The target was a lysozyme from Hyphomicrobiales, a type of enzyme that cleaves bacterial cell walls. Its site combined a basic N-terminal loop, a largely hydrophobic helical patch and a turn between later helices.

Target sequence: MSAAGKGARVARVKSRYLAGGAAGAALLTFATTYTAGWEGTSYKAYLDTIAQPPVWTICQGDTYDVKPGMVETKAGCEVRLRRQILEHEARMLSCAPELLMAPGETYVAINDWAYNAGTGAACRSSLIRKVKAGDLRGACNELSRWVFAGGKVVKGLANRRVNGLPGLISNRALCLRGLG

Starting binder, a 63-residue minibinder with three helices: VTASDREAFERNERKFLRIMRRYFDPGDPDSRRIRRRFRALMRRKRRALDRGDAAALRAMLGR

Computed backbone of the complex, before any changes:
């Protein structure tokens, strides 16, 4: 099954996580743990009033089939997050299949950034242009720029992109660590 | 350019071939377009290798 896209069609690119065998599966487990660490988890549905229109939300920001009063299990949140990660991966591979050349940790770091910042903005970024040019180290360094919301530096974004937290490596540090 | 740099280039070339085999459908026209782009990137790396530009080669390999 092919997805229609801009121009005549969008190239089919298989998920590194699903099509990468045992290493791909292990990388997906790492990616879900990593993104969950940064996103936090809500086991009870809540109404996200920042969204327009407001939308019922659960787990690590999932809105699929979420009802008022819904409670999810740890396993249910994990299933939801894996689906979200795979969906965001597919969007990123649609615009930047060159990501497949990245080492595993670099791949996860860039995809976590895109998950948080939005795949549309990510696809238009100078970071992804550097990935496409083969400049992975330059791409990792671009993560330092993604610390703003509403025109101001946001501590949580600076932590996620650059500083890290105890026990939770930042996007830039993980990206660079993958490069060695 | 050291022997280590040459070995890194060769590993990168093998990785490219594995990626094309594993993640793209054979015969897909967009696979051909992406392969051409990747080959162009590999040619730039090859040129850096051939002219002895270790700094450029290492930068393109992420080393």

Initially, binder helix 1 and the following loop lay along target A11 to G20, while helices 1 and 2 shared target P97, E98, L100 and M101. All structures and binding outcomes here were computed, and none was measured. Each candidate carried binder mutations and was compared with the reference, the best design so far.

## Candidate 1: R37D+F38L

R37D+F38L gave a better predicted binder. In helix 2, R37 had formed a salt bridge with target E98 but sat near the positive target K132. D37 gave up both the bridge and the repulsion. L38 kept the phenylalanine's packing on target P97 and E98 but lost M101. Charge relief may have helped, though neither mutation was tested alone. This became the reference.

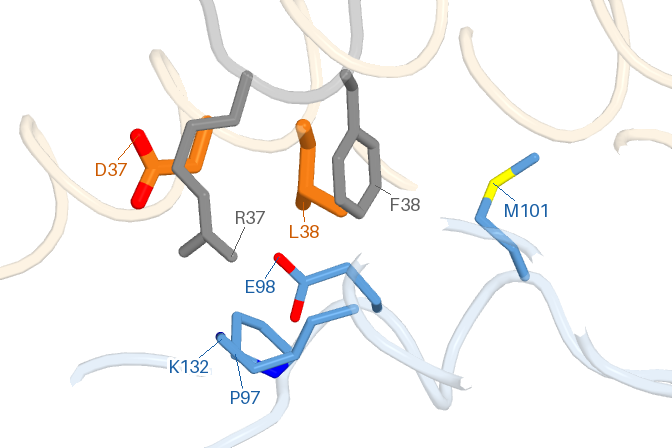
R37D+F38L near target P97, E98, M101 and K132, with old side chains gray, new ones orange and target residues blue. The close-ups each come from a single predicted structure, whose polar contacts are dashed; the text follows the consensus of the predictions, so the two can differ.

## Candidate 2: Y23H+D25Q

For Y23H+D25Q, predicted binding moved downward. Y23, in helix 1, had rested against target K14, S15, R16, A19, G20 and L100, while the binder's loop residue D25 paired with target K14. The candidate had no reliable pose. A smaller ring or the lost charge could have been responsible.

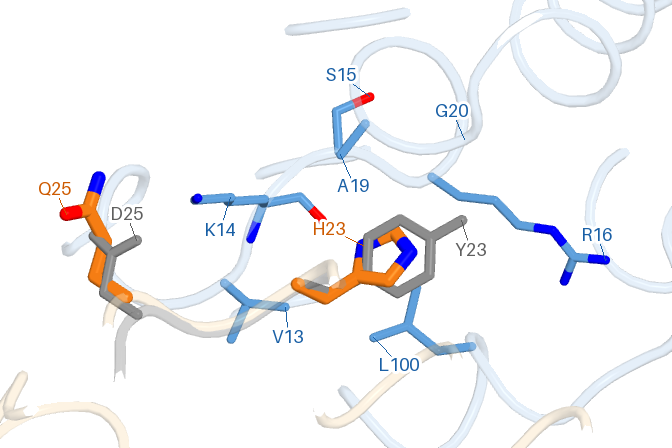
Y23H+D25Q beside target V13 to R16, A19, G20 and L100.

## Candidate 3: R22I

With R22I, predicted binding came out about equal to the reference. In helix 1, isoleucine kept the contact with target A19 but lost the arginine's packing and hydrogen bond at target G20, suggesting that these mattered little. The reference stayed.

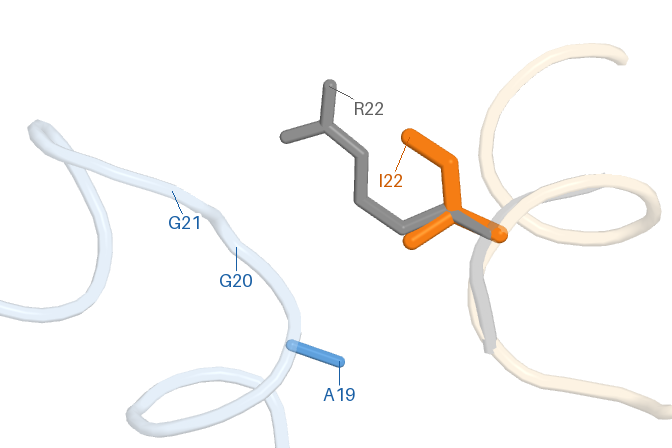
R22I beside target A19, G20 and G21.

## Candidate 4: Y23R+G62W

Y23R+G62W made a worse binder in the prediction. It replaced the well-packed tyrosine with a positive side chain beside target K14 and R16, and added bulk where the binder's tail had grazed target R137 and L179. No dependable pose emerged, leaving repulsion and crowding as possibilities.

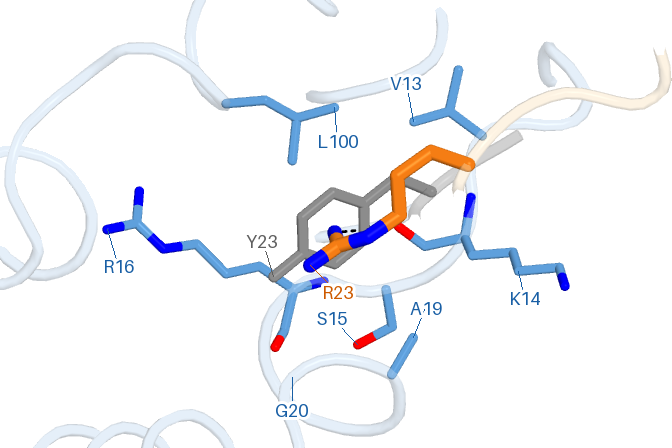
Y23R near target K14, S15, R16 and L100.

## Candidate 5: L38Y

L38Y sent predicted binding downward. Leucine had packed against target P97 and E98, whereas the tyrosine variant could not be placed confidently. Since phenylalanine had fitted here originally, the added hydroxyl may have been harder to accommodate than the ring.

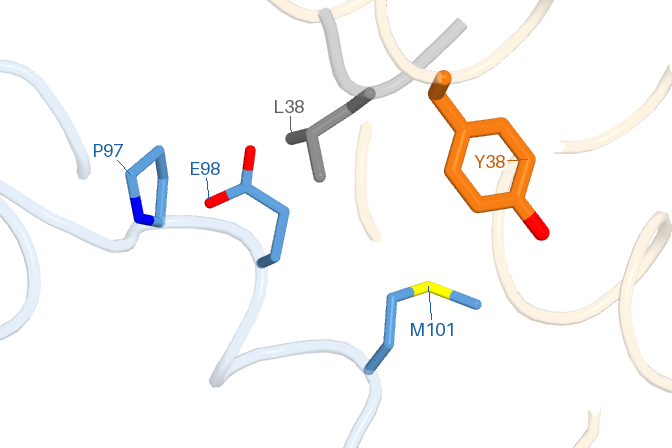
L38Y beside target P97, E98 and M101.

## Candidate 6: D30E

With D30E, computed binding roughly matched the reference. In the binder's loop, D30 had formed a salt bridge with target R9 and touched target R12. The longer glutamate found no lasting partner, so those contacts appeared dispensable. It was not kept.

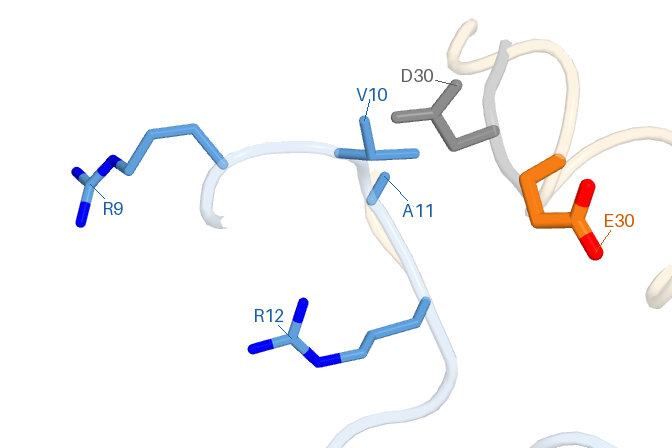
D30E beside target R9 to R12.

## Candidate 7: L38K+R44H

L38K+R44H yielded a far worse predicted binder, with no trustworthy pose. L38 had sat against target P97 and E98, while R44, further along helix 2, only brushed target K132 and A133. Burying a charge in leucine's place was plausibly costly, even beside a glutamate, but R44H may have contributed.

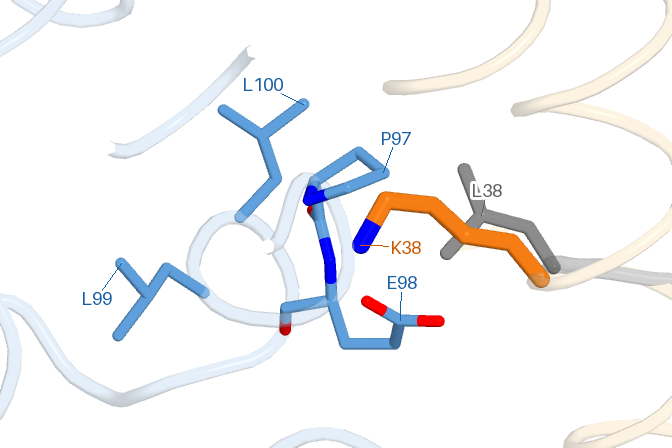
L38K, laid onto the earlier design's pose, beside target P97 to L100.

## Candidate 8: S31Y+M60S

For S31Y+M60S, the predicted direction was downward. The binder's loop residue S31 had scarcely reached target R12, and M60 in helix 3 had skimmed target G134. The new pose was uncertain, and such light contacts did not explain the loss.

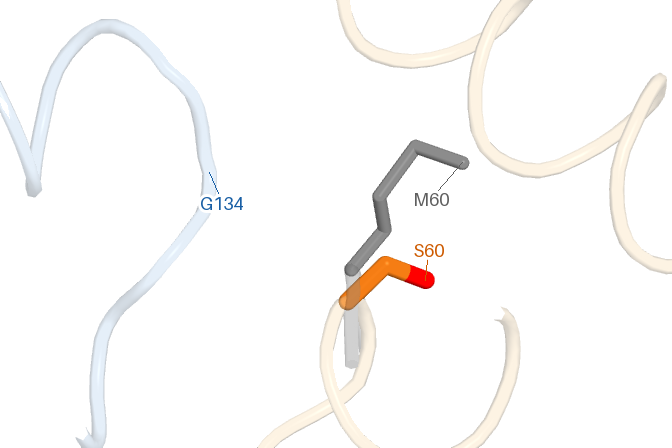
M60S near target G134.

## Candidate 9: I19V+G62N

With I19V+G62N, predicted binding came out far stronger than for the reference. V19, in helix 1, preserved the packing on target L100 and M101. In the tail, where glycine had made little contact, N62 hydrogen-bonded to the backbone of target G134, L136 and R137 and packed against L136 and L179. An amide suits exposed backbone because it both donates and accepts hydrogen bonds, although its effect was not separated from valine's. Both mutations entered the reference.

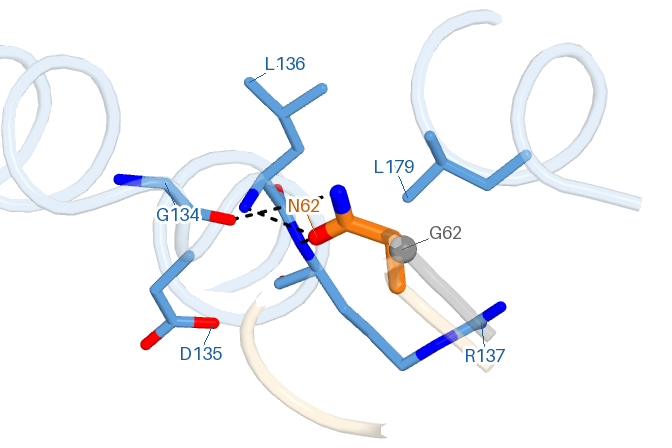
G62N beside target G134 to R137 and L179.

## Candidate 10: S31Q

S31Q brought essentially no change in predicted binding. Glutamine turned a glancing contact with target R12 into a hydrogen bond to its backbone. Meanwhile, binder D30 gained a salt bridge with target R9, and binder D25 lost its bridge with target K14. These changes may have cancelled, and the reference stayed.

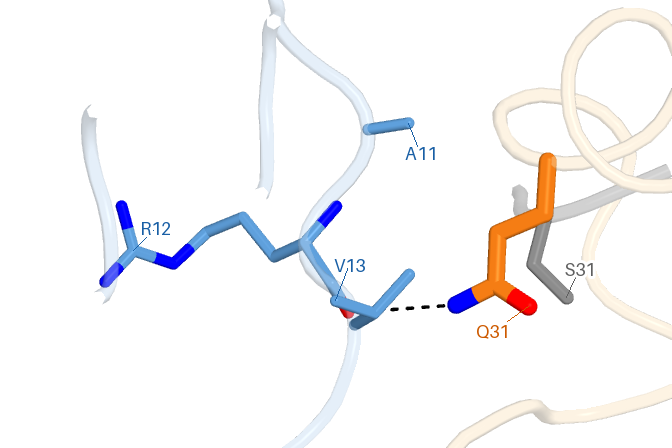
S31Q beside target A11, R12 and V13.

## Candidate 11: D25N+R63E

D25N+R63E drove predicted binding sharply downward and left the pose unresolved. D25N removed the charge that paired with target K14, while the binder's terminal R63 had held no stable contact. Candidate 10 had lost the same bridge without penalty, so the contacts did not fully explain this drop.

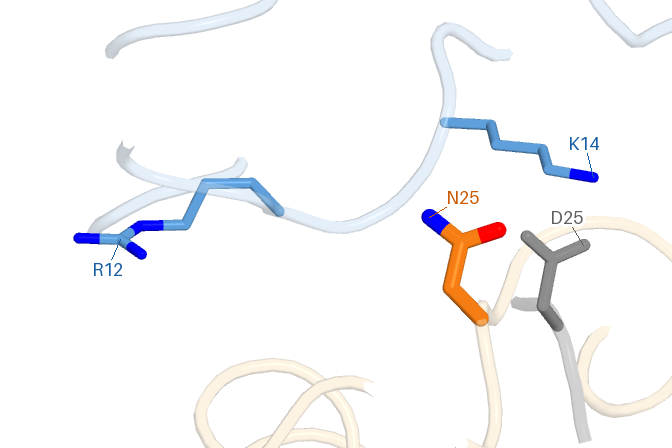
D25N near target R12 and K14.

## Candidate 12: A59R

With A59R, modelled binding came out stronger than for the reference. In helix 3, alanine had hardly reached target G134, whereas arginine lay against target D135. Greater reach and complementary charge probably helped, although no salt bridge appeared. This became the reference.

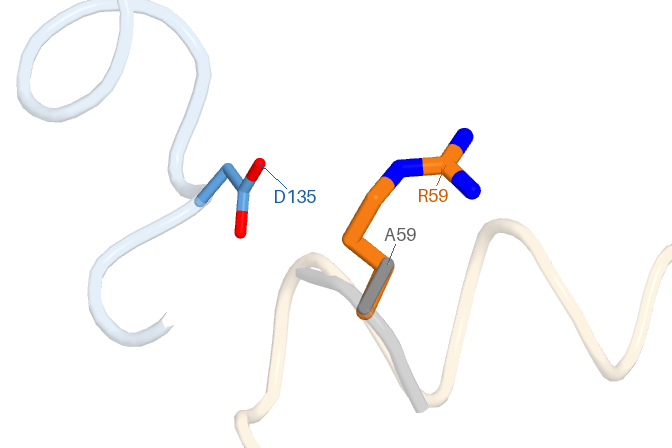
A59R beside target D135.

## Candidate 13: D37H

D37H produced a worse predicted binder. Aspartate had only grazed target E98, whereas histidine packed against it and hydrogen-bonded to both it and the target K132 backbone. However, binder L38, L41 and R44 lost contacts with target P97, E98 and K132, respectively. The new bonds may have come at the expense of helix 2's overall fit.

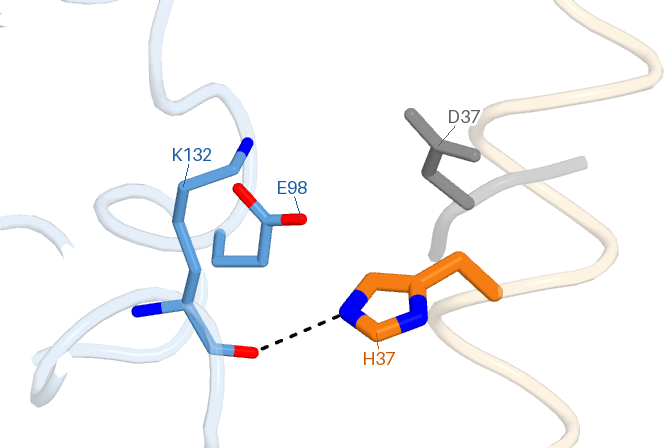
D37H near target E98 and K132.

## Candidate 14: I34M+L38A

For I34M+L38A, computed binding fell steeply. In helix 2, M34 kept isoleucine's contacts with target A11 and P97 and added V13 and S94, but A38 lost leucine's hold on target P97 and E98. Extra packing nearby apparently could not replace the leucine, though methionine might itself have been unfavorable.

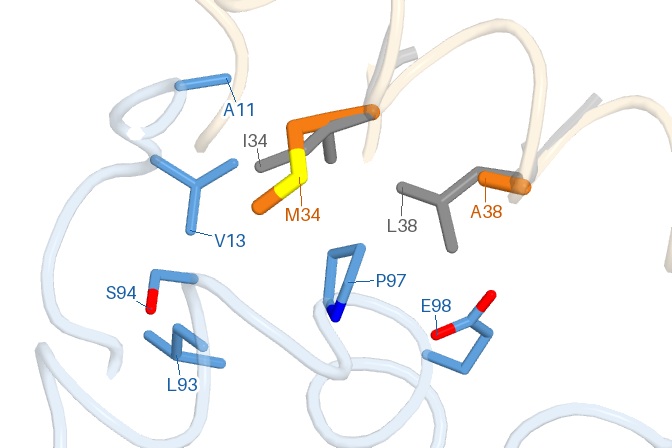
I34M+L38A near target A11, V13, S94, P97 and E98.

## Candidate 15: S31D+I34G

With S31D+I34G, predicted binding was about level with the reference. D31 remained at the fringe near target R12, and G34 surrendered most of the packing on target A11 and P97. Binder D37 gained a contact with target P97 and a salt bridge with target K132, perhaps compensating. Neither mutation was kept.

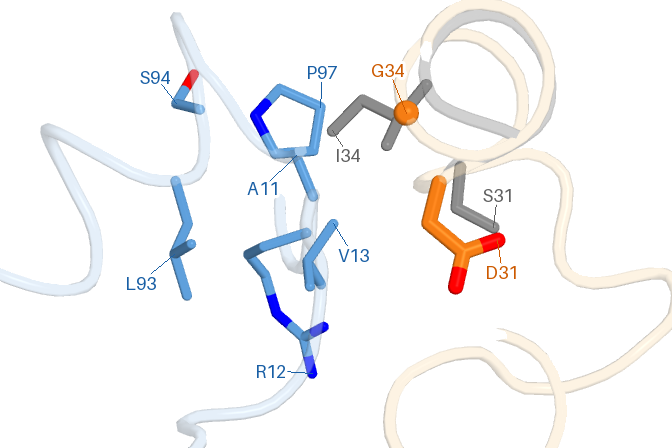
S31D+I34G near target A11, R12, V13 and P97.

## Candidate 16: Y23H+M60N

Y23H+M60N gave a far worse predicted binder that could not be positioned reliably. Binder Y23 had spanned the target's N-terminal loop and L100, whereas binder M60 merely brushed target A133 and G134. Losing tyrosine was a plausible cause, but candidate 8 had also declined with M60 replaced.

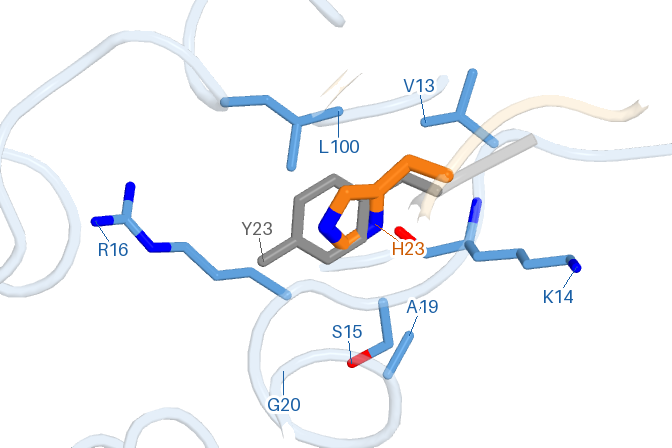
Y23H beside target V13 to R16, A19, G20 and L100.

## Candidate 17: M60K+N62Y

M60K+N62Y moved predicted binding far downward. K60 stayed marginal near target G134. Y62 packed against target M101, G134 and L136, but lost asparagine's hydrogen bonds to the target L136 and R137 backbone. The pose shifted, and binder D25, L38 and L41 lost contacts with target K14, P97 and E98, respectively. New backbone hydrogen bonds from the tail apparently did not compensate.

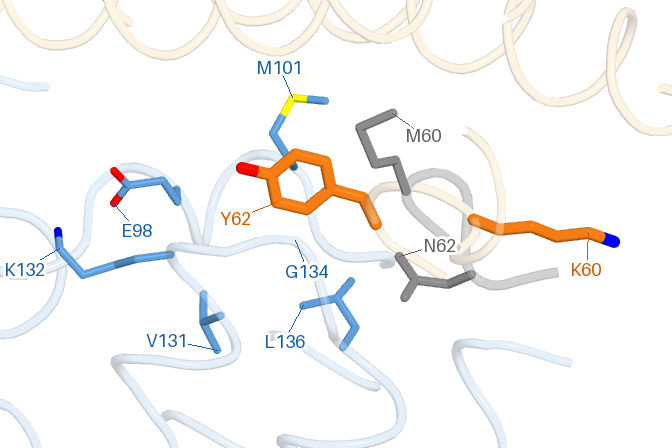
M60K+N62Y, with the old binder laid onto the new pose, near target E98, M101, G134 and L136.

## The best design and what the target favored

Candidate 12 was best overall. It carried I19V+R37D+F38L+A59R+G62N and was predicted to bind far better than the start, with a confidently modelled interface.

Final sequence: VTASDREAFERNERKFLRVMRRYFDPGDPDSRRIRRDLRALMRRKRRALDRGDAAALRRMLNR

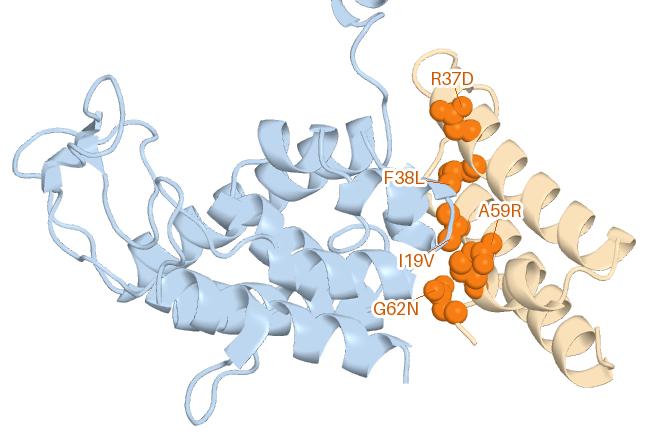
The final complex, with the target pale blue, the binder pale orange and side chains that differ from the start as orange spheres.

The predictions favored a hydrophobic center, with binder F16 and V19 on target M101, a medium-sized nonpolar L38 against target P97 and E98, and aromatic Y23 spanning the target's basic loop and L100. Toward the binder's C-terminus, they favored a long, positive R59 beside target D135 and a compact amide, N62, against the target L136 and R137 backbone. At binder position 37, aspartate fared better than histidine. Of the retained mutations, only A59R was tested alone.

Binder positions 22, 30, 31 and 34 tolerated some substitutions. The predictions disfavored tyrosine at 38, along with paired mutations that put lysine or alanine there, placed a large aromatic at 62, or replaced Y23, D25 or M60. Added contacts tended not to improve predicted binding when they came with a loss of helix 2's packing on target P97 and E98.